The target is regulator of G-protein signaling 13-like isoform X1, from Malacalcyonacea.

Target sequence: MRCNFLNHRGSHMGSRNSRVHSIENDRKRDVTHISPCCARWTLNFSANKQVAAGTFRPTSLEARQWATNFDALLADEYGLLIFEDFLKSQHCSENLSFWLDVEKYKKLKGEMRNFEARRIYESYISDKSPTEISIDSRARTSVEARMDQPNRDTFEEAQQQIYYLMKRDCLPRFLKSKQYQQLRCL

Starting minibinder sequence: MRSPELDREFQRILEAFADVVRKKKGRRAARRIIARFRRELRRARSVEEARDIAFRLLEEYLE

Predicted structure:
Amino acid sequence: MRCNFLNHRGSHMGSRNSRVHSIENDRKRDVTHISPCCARWTLNFSANKQVAAGTFRPTSLEARQWATNFDALLADEYGLLIFEDFLKSQHCSENLSFWLDVEKYKKLKGEMRNFEARRIYESYISDKSPTEISIDSRARTSVEARMDQPNRDTFEEAQQQIYYLMKRDCLPRFLKSKQYQQLRCL
Amino acid sequence: MRSPELDREFQRILEAFADVVRKKKGRRAARRIIARFRRELRRARSVEEARDIAFRLLEEYLE
Repeated sequence: MRCNFLNHRGSHMGSRNSRVHSIENDRKRDVTHISPCCARWTLNFSANKQVAAGTFRPTSLEARQWATNFDALLADEYGLLIFEDFLKSQHCSENLSFWLDVEKYKKLKGEMRNFEARRIYESYISDKSPTEISIDSRARTSVEARMDQPNRDTFEEAQQQIYYLMKRDCLPRFLKSKQYQQLRCL
Repeated sequence: MRSPELDREFQRILEAFADVVRKKKGRRAARRIIARFRRELRRARSVEEARDIAFRLLEEYLE
């Protein structure tokens, strides 16, 4: 663990319950404007990984905000791409994959919800999965109690624990990574 | 070509699909639907493609 990282977090609010939408409010990175280098549409191979290679890079100022605003990183398409690549190199990308899958799960209904709840459980919660996430018994029990009739909140406690795990353990290491430092210094 | 990791993910997706379809349609009717999903999975090259196929078939057969 190499967290000599300069981190001036303003707030570590535990009340993060959903995505932060304020960043999408028509900043310099208007994704509706497609330049020639960004004209390539990435097929939706993974909703959690749909950030296209042609997606606009954030400004250095925007990237610096991630050091004190984890929600801003999670809301940035380009940031998610490099954060995920970093976590893969650290062999801990299952935390981000789970978190993102739950975000999409919350928008599903009917049999699609039932299917996705089972897939998420088998991929991340089951003790037989090679990508099992680290959650405590309370969060695990909460998921298991709802698996017969999954609802919007089936993974809420687990997602919350993984959010704070990433914020405390993964984010500081990412902020020291070459991927982030190169972006911050432009 | 699919890596062993991708094949394992597809197996988990197949099991989740089968579970939902069996609960809704019963084991006999589910068998045909599951077989179709397995056939279509041969063409999938990513987890997202596999999930898209699953969502489409769930909509077609169960909704």

All complexes here are modelled, so both the structures and the binding outcomes are predictions rather than measurements.

## Position 62

What does p.Leu62Lys do to the starting binder, the first template?

The modelled interaction gets weaker, so the template stays. Leu62, in binder helix 3, rests against target Glu111. Lysine offers a complementary charge but finds no lasting partner, and binder Lys24 loses its salt bridge to that glutamate.

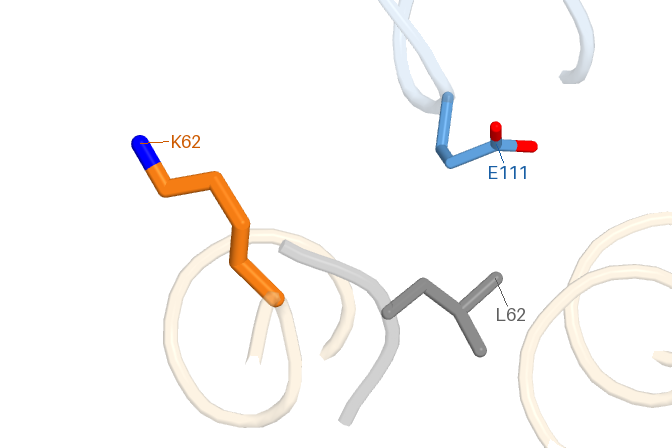
p.Leu62Lys beside target Glu111, with the old side chain gray, the new one orange and the target blue. Throughout, dashed lines are the polar contacts of just the one model drawn; some don't hold up in repeat predictions, and the text doesn't count them.

## Position 58

How does p.Leu58Arg fare?

It is computed to be highly unfavorable and is dropped. Leu58 in helix 3 lies against target Phe115, whereas the variant has no reliable bound arrangement. A long, charged side chain probably suits this aromatic surface poorly.

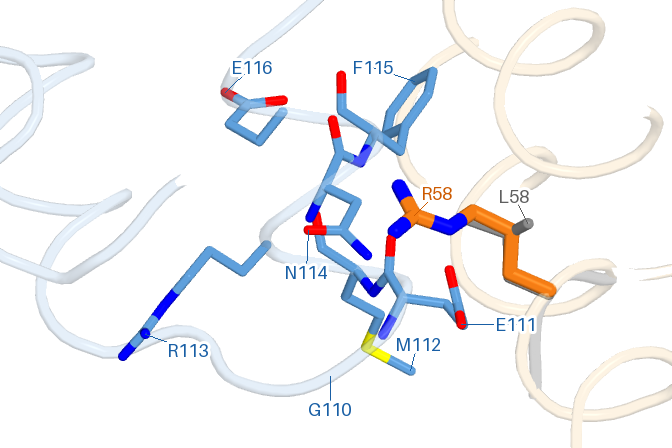
p.Leu58Arg overlaid on the template's pose, near target Met112 and Phe115.

## Position 17

What follows from p.Phe17Asn?

The modelled interaction gets much weaker, and phenylalanine stays. Phe17 in binder helix 1 meets target Phe115; with asparagine, the binder cannot be placed confidently. A small polar amide presumably cannot replace the packing between two rings.

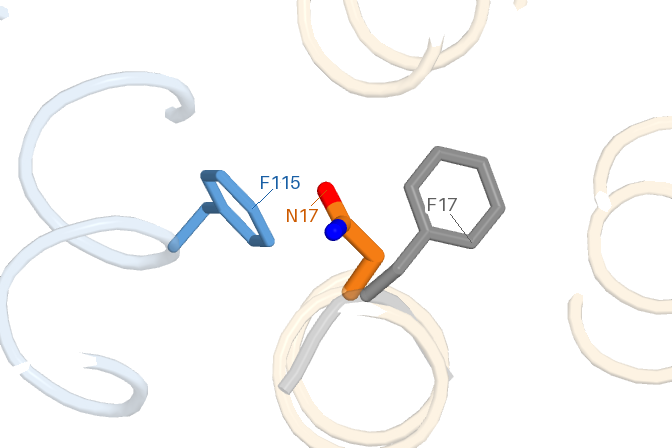
p.Phe17Asn overlaid on the template's pose, beside target Phe115.

## Position 55

What is the effect of p.Phe55Ile?

This mutation is computed to be unfavorable and is left behind. Phe55 in helix 3 spans target Leu108, Met112 and Phe115. Isoleucine misses Leu108, suggesting that reach matters alongside hydrophobicity. Binder Arg51 and Leu58 gain packing against target Glu116 and Met112, respectively, but binder Lys24 loses its salt bridge.

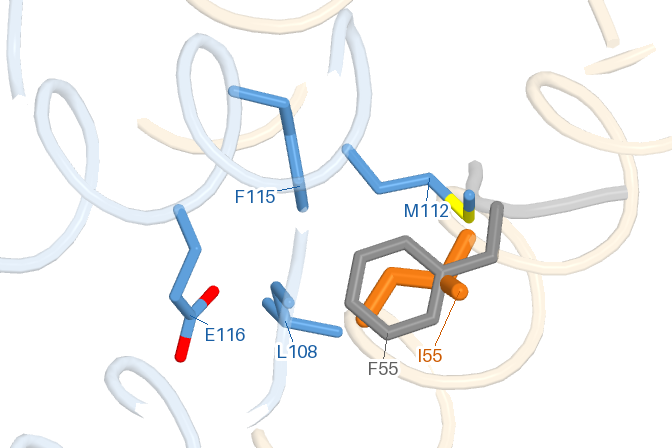
p.Phe55Ile among target Leu108, Met112, Phe115 and Glu116.

## Positions 13, 17 and 20

What happens with p.Ile13Ala/p.Phe17Tyr/p.Val20Asn?

The modelled interaction gets far weaker, so none is kept. All three original helix 1 residues touch target Phe115, with Ile13 also reaching target Arg119, and Val20 target Glu111 and Asn114. No dependable complex emerges. Shrinking this patch and making it more polar may undo its packing, though no single mutation can be blamed.

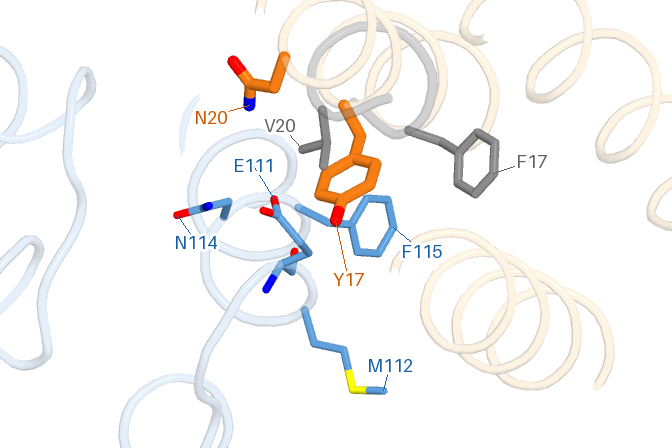
p.Phe17Tyr/p.Val20Asn overlaid on the template's pose, near target Glu111, Asn114 and Phe115.

## Positions 16, 48 and 51

How does p.Ala16Tyr/p.Glu48Asn/p.Arg51Tyr compare with the template?

It is computed to be very unfavorable and is set aside. Ala16 in helix 1 nestles against target Phe115, Arg118 and Arg119. In helix 3, Arg51 forms salt bridges with target Asp101 and Glu116, while Glu48 has no stable contact. The variant's placement is uncertain, and crowding at position 16 is only one possible cause.

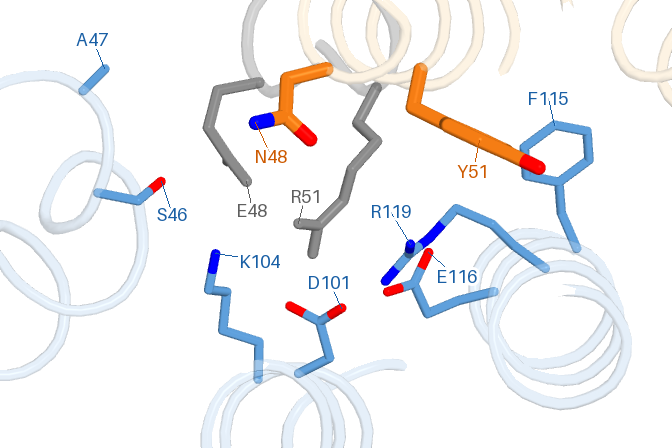
p.Glu48Asn/p.Arg51Tyr with target Asp101, Phe115, Glu116 and Arg119.

## Position 24

What comes of reversing a charge with p.Lys24Glu?

The modelled interaction becomes much weaker, and the template keeps lysine. Lys24 in helix 1 forms a salt bridge with target Glu111. Glutamate still touches that residue but brings two negative charges together, probably turning attraction into repulsion.

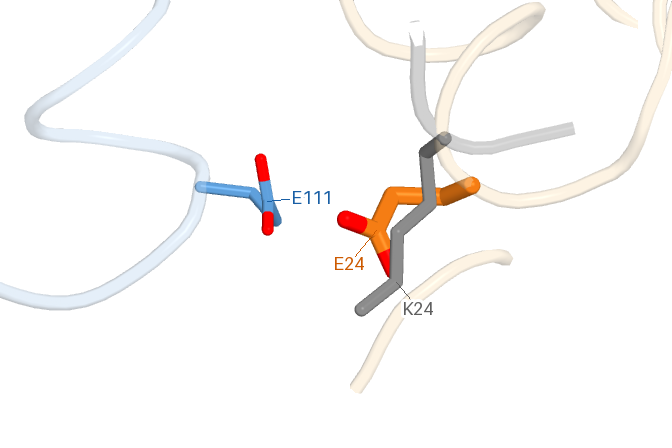
p.Lys24Glu next to target Glu111.

## Positions 19, 49 and 54

Where does p.Asp19Glu/p.Glu49Val/p.Ala54Leu lead?

The combination is computed to be strongly unfavorable and is discarded. Asp19 in helix 1 pairs with target Arg118. In helix 3, Ala54 sits against target Phe115 and Glu49 has no regular target partner. Leucine may be too bulky at position 54, but without a trustworthy pose this remains a guess.

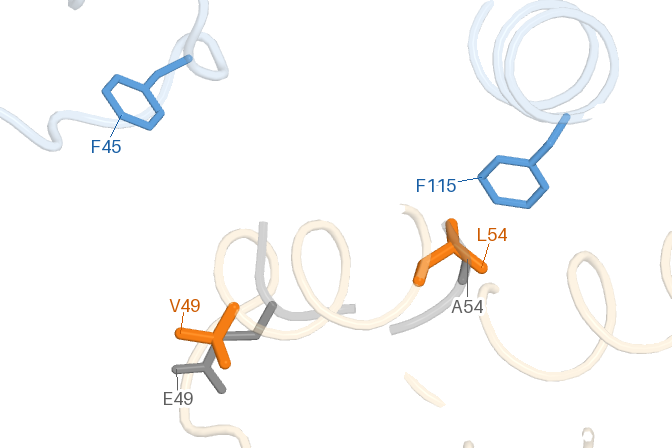
p.Glu49Val/p.Ala54Leu with target Phe45 and Phe115.

## Position 16

What does p.Ala16Trp do on its own?

The modelled interaction gets far weaker, so alanine remains. Its methyl group fits against target Phe115, Arg118 and Arg119, while tryptophan leaves the binder without a convincing pose. Together with the earlier tyrosine variant, this suggests little room for a ring here.

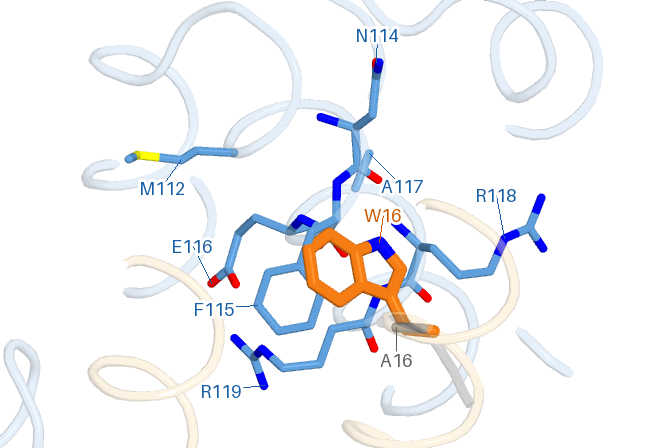
p.Ala16Trp overlaid on the template's pose, near target Phe115, Arg118 and Arg119.

## Glutamine at position 12

How does the binder respond to p.Arg12Gln?

The modelled interaction is essentially unchanged, and the template stands. Arg12 in helix 1 leans on target Glu122. Glutamine preserves that contact and adds hydrogen bonds to the Glu122 backbone and target Ser123. These may only repay the cost of taking polar groups out of water.

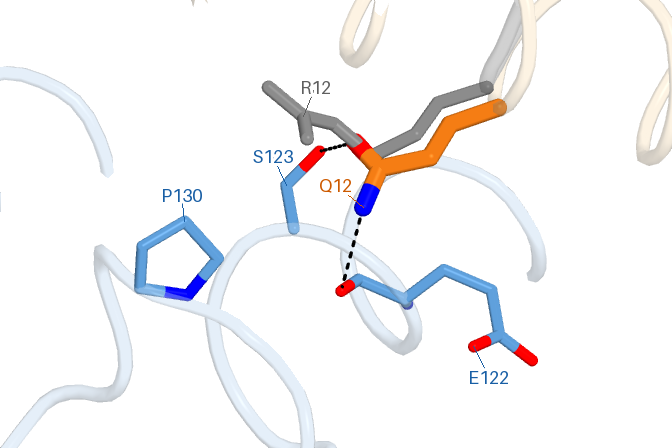
p.Arg12Gln near target Glu122, Ser123 and Pro130.

## Isoleucine at position 12

And how does it respond to p.Arg12Ile?

The modelled interaction gets much stronger, making this variant the template. Ile12 packs against target Arg119 as well as Glu122. Elsewhere, binder Arg8 gains contact with target Pro130, and binder Leu58 with target Met112. Isoleucine plausibly suits the hydrocarbon stems of the charged target side chains, and it removes a positive charge from the vicinity of Arg119.

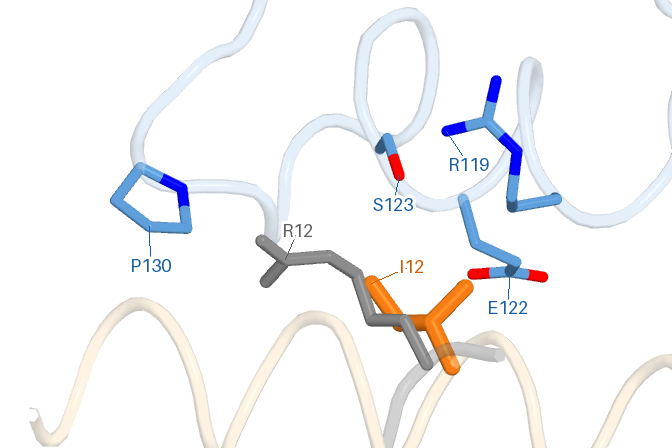
p.Arg12Ile with target Arg119, Glu122, Ser123 and Pro130.

## Position 13

What results from p.Ile13Val?

The mutation is computed to be about neutral and is not adopted. Valine touches target Phe115 and Arg119 just as isoleucine does, so this helix 1 site seems to tolerate a slightly smaller branched side chain.

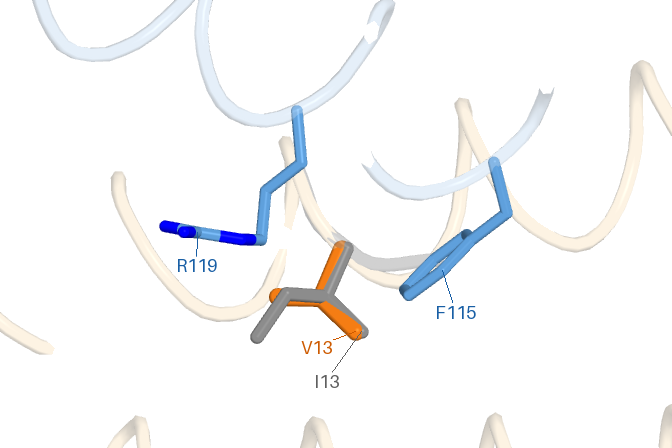
p.Ile13Val beside target Phe115 and Arg119.

## Positions 6, 12 and 23

What does p.Leu6Glu/p.Ile12Arg/p.Lys23Arg do in helix 1?

The modelled interaction gets much weaker, and the template is retained. Neither residue at position 6 holds a target contact. Arg12 touches target Glu122 and Ser123 but gives up Arg119, which binder Ala16 picks up. Arg23 lies near the like charge of target Arg118. Undoing the isoleucine probably matters, and repulsion may add to the cost.

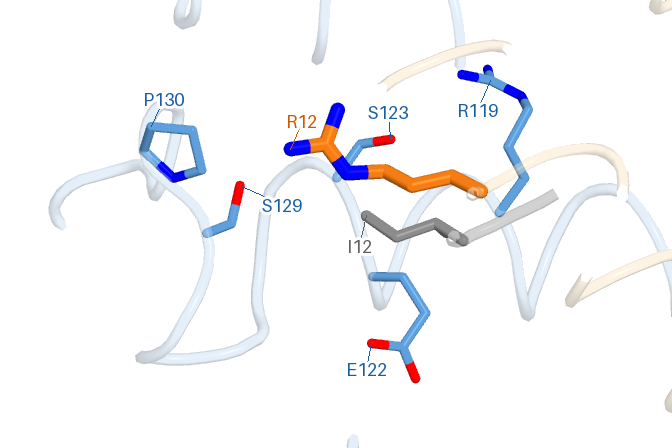
p.Ile12Arg among target Arg119, Glu122, Ser123 and Pro130.

## Positions 8, 47 and 62

How does p.Arg8Thr/p.Val47Gln/p.Leu62Tyr turn out?

It is computed to be highly unfavorable and goes no further. Arg8 in helix 1 packs against target Pro130 and hydrogen-bonds to the backbone of target Lys128, whereas threonine only grazes Pro130. In helix 3, Tyr62 merely brushes target Glu111, and position 47 stays marginal to target Arg119. The binder shifts, separating its Glu9, Ile12 and Val20 from target Ser123, Arg119 and Glu111, respectively. Contacts at the edges may therefore help hold it in register.

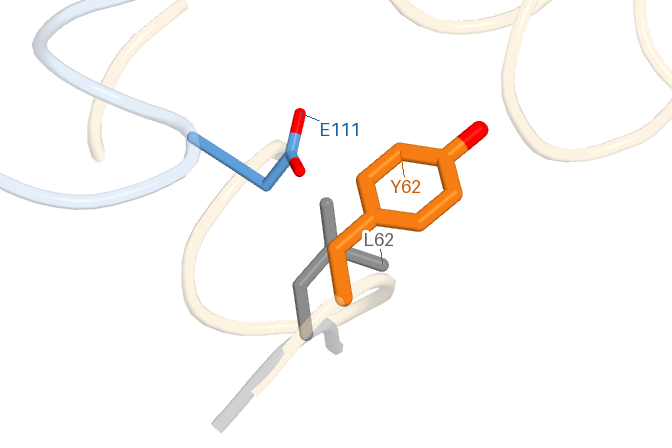
p.Leu62Tyr beside target Glu111.

## Positions 12, 54 and 58

What about the hydrophobic exchanges p.Ile12Val/p.Ala54Leu/p.Leu58Ile?

The modelled interaction becomes far weaker, and all are dropped. Val12 keeps target Arg119 but loses Glu122. Leu54 reaches target Met112 as well as Phe115, while Ile58 retains only Met112. The binder moves, gaining some packing on target Arg118 and Arg119 but losing contacts that include its Arg51 salt bridge to target Asp101. Shape appears to matter even when every replacement is nonpolar.

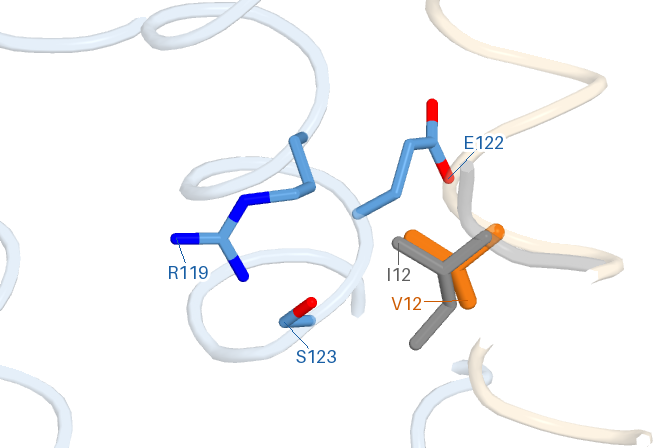
p.Ile12Val near target Arg119, Glu122 and Ser123, with the template overlaid on the new pose.

## Positions 51, 55 and 58

What happens to helix 3 with p.Arg51Lys/p.Phe55Gln/p.Leu58Tyr?

The set is computed to be very unfavorable, leaving the template in place. Binder Phe55 and Leu58 cover target Met112 and Phe115, and binder Arg51 pairs with target Asp101 and Glu116. The variant cannot be positioned reliably. Lysine preserves the charge, so added polarity over the hydrophobic patch is a plausible cause, though it is not isolated.

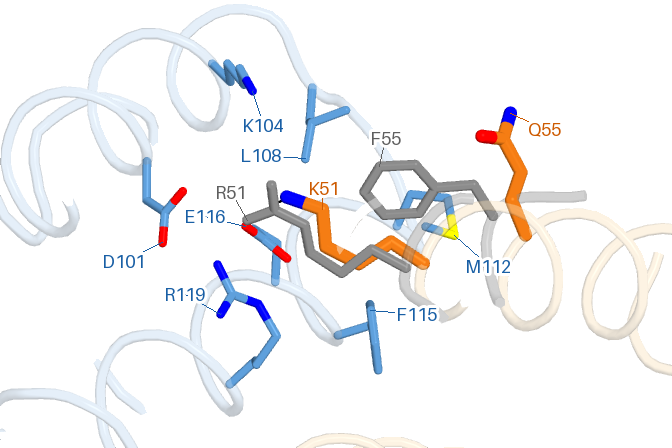
p.Arg51Lys/p.Phe55Gln with target Asp101, Leu108, Met112, Phe115 and Glu116.

## Positions 19, 47 and 51

What is the outcome of p.Asp19Val/p.Val47Ala/p.Arg51Met?

The modelled interaction gets stronger, and all three enter the template. In helix 3, Met51 gives up arginine's salt bridges but adds packing on target Phe115, keeps Arg119 and removes a positive charge near target Lys104 and Arg119. Ala47 loses valine's faint contact with Arg119. In helix 1, Asp19 has no steady partner by this stage, and Val19 just brushes target Arg118.

Binder Ala16 gains contact with target Arg119, and binder Lys23 hydrogen-bonds to the backbone of target Asp148, while binder Glu9 and Leu58 let go of target Ser123 and Met112. Methionine's packing and reduced repulsion could explain the gain, but the credit belongs to the set.

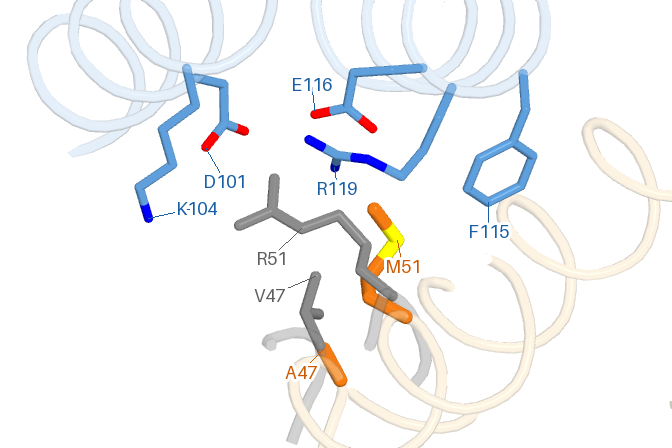
p.Val47Ala/p.Arg51Met among target Asp101, Lys104, Phe115, Glu116 and Arg119.

## The resulting design

Which design comes out best?

It is p.Arg12Ile/p.Asp19Val/p.Val47Ala/p.Arg51Met, whose modelled interaction is much stronger than the starting binder's, with a confidently predicted interface.

Final sequence: MRSPELDREFQIILEAFAVVVRKKKGRRAARRIIARFRRELRRARSAEEAMDIAFRLLEEYLE

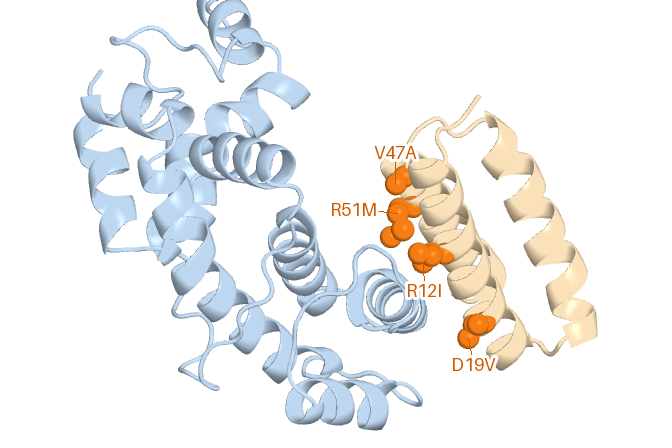
The final complex, with the target pale blue, the binder pale orange and side chains that differ from the start as orange spheres.

## The target's preferences

What does this target want from a binder?

The predictions favor a closely fitted nonpolar surface around target Phe115, built from binder Ile13, Ala16, Phe17 and Val20 in helix 1 and Met51, Ala54, Phe55 and Leu58 in helix 3. They prefer phenylalanine at 17 and 55, leucine at 58 and a small residue at 16, while 13 accepts isoleucine or valine. Support for methionine at 51 and alanine at 54 comes only from combined mutations.

Around this core, they favor isoleucine at binder position 12 against target Arg119 and Glu122, with lysine at 24 and leucine at 62 meeting target Glu111. Binder Arg8 may help at target Pro130. The models argue against large rings at binder position 16, polar or charged replacements at 17 and 58, and negative charge at 24. Extra hydrogen bonds or salt bridges do not by themselves ensure stronger predicted binding.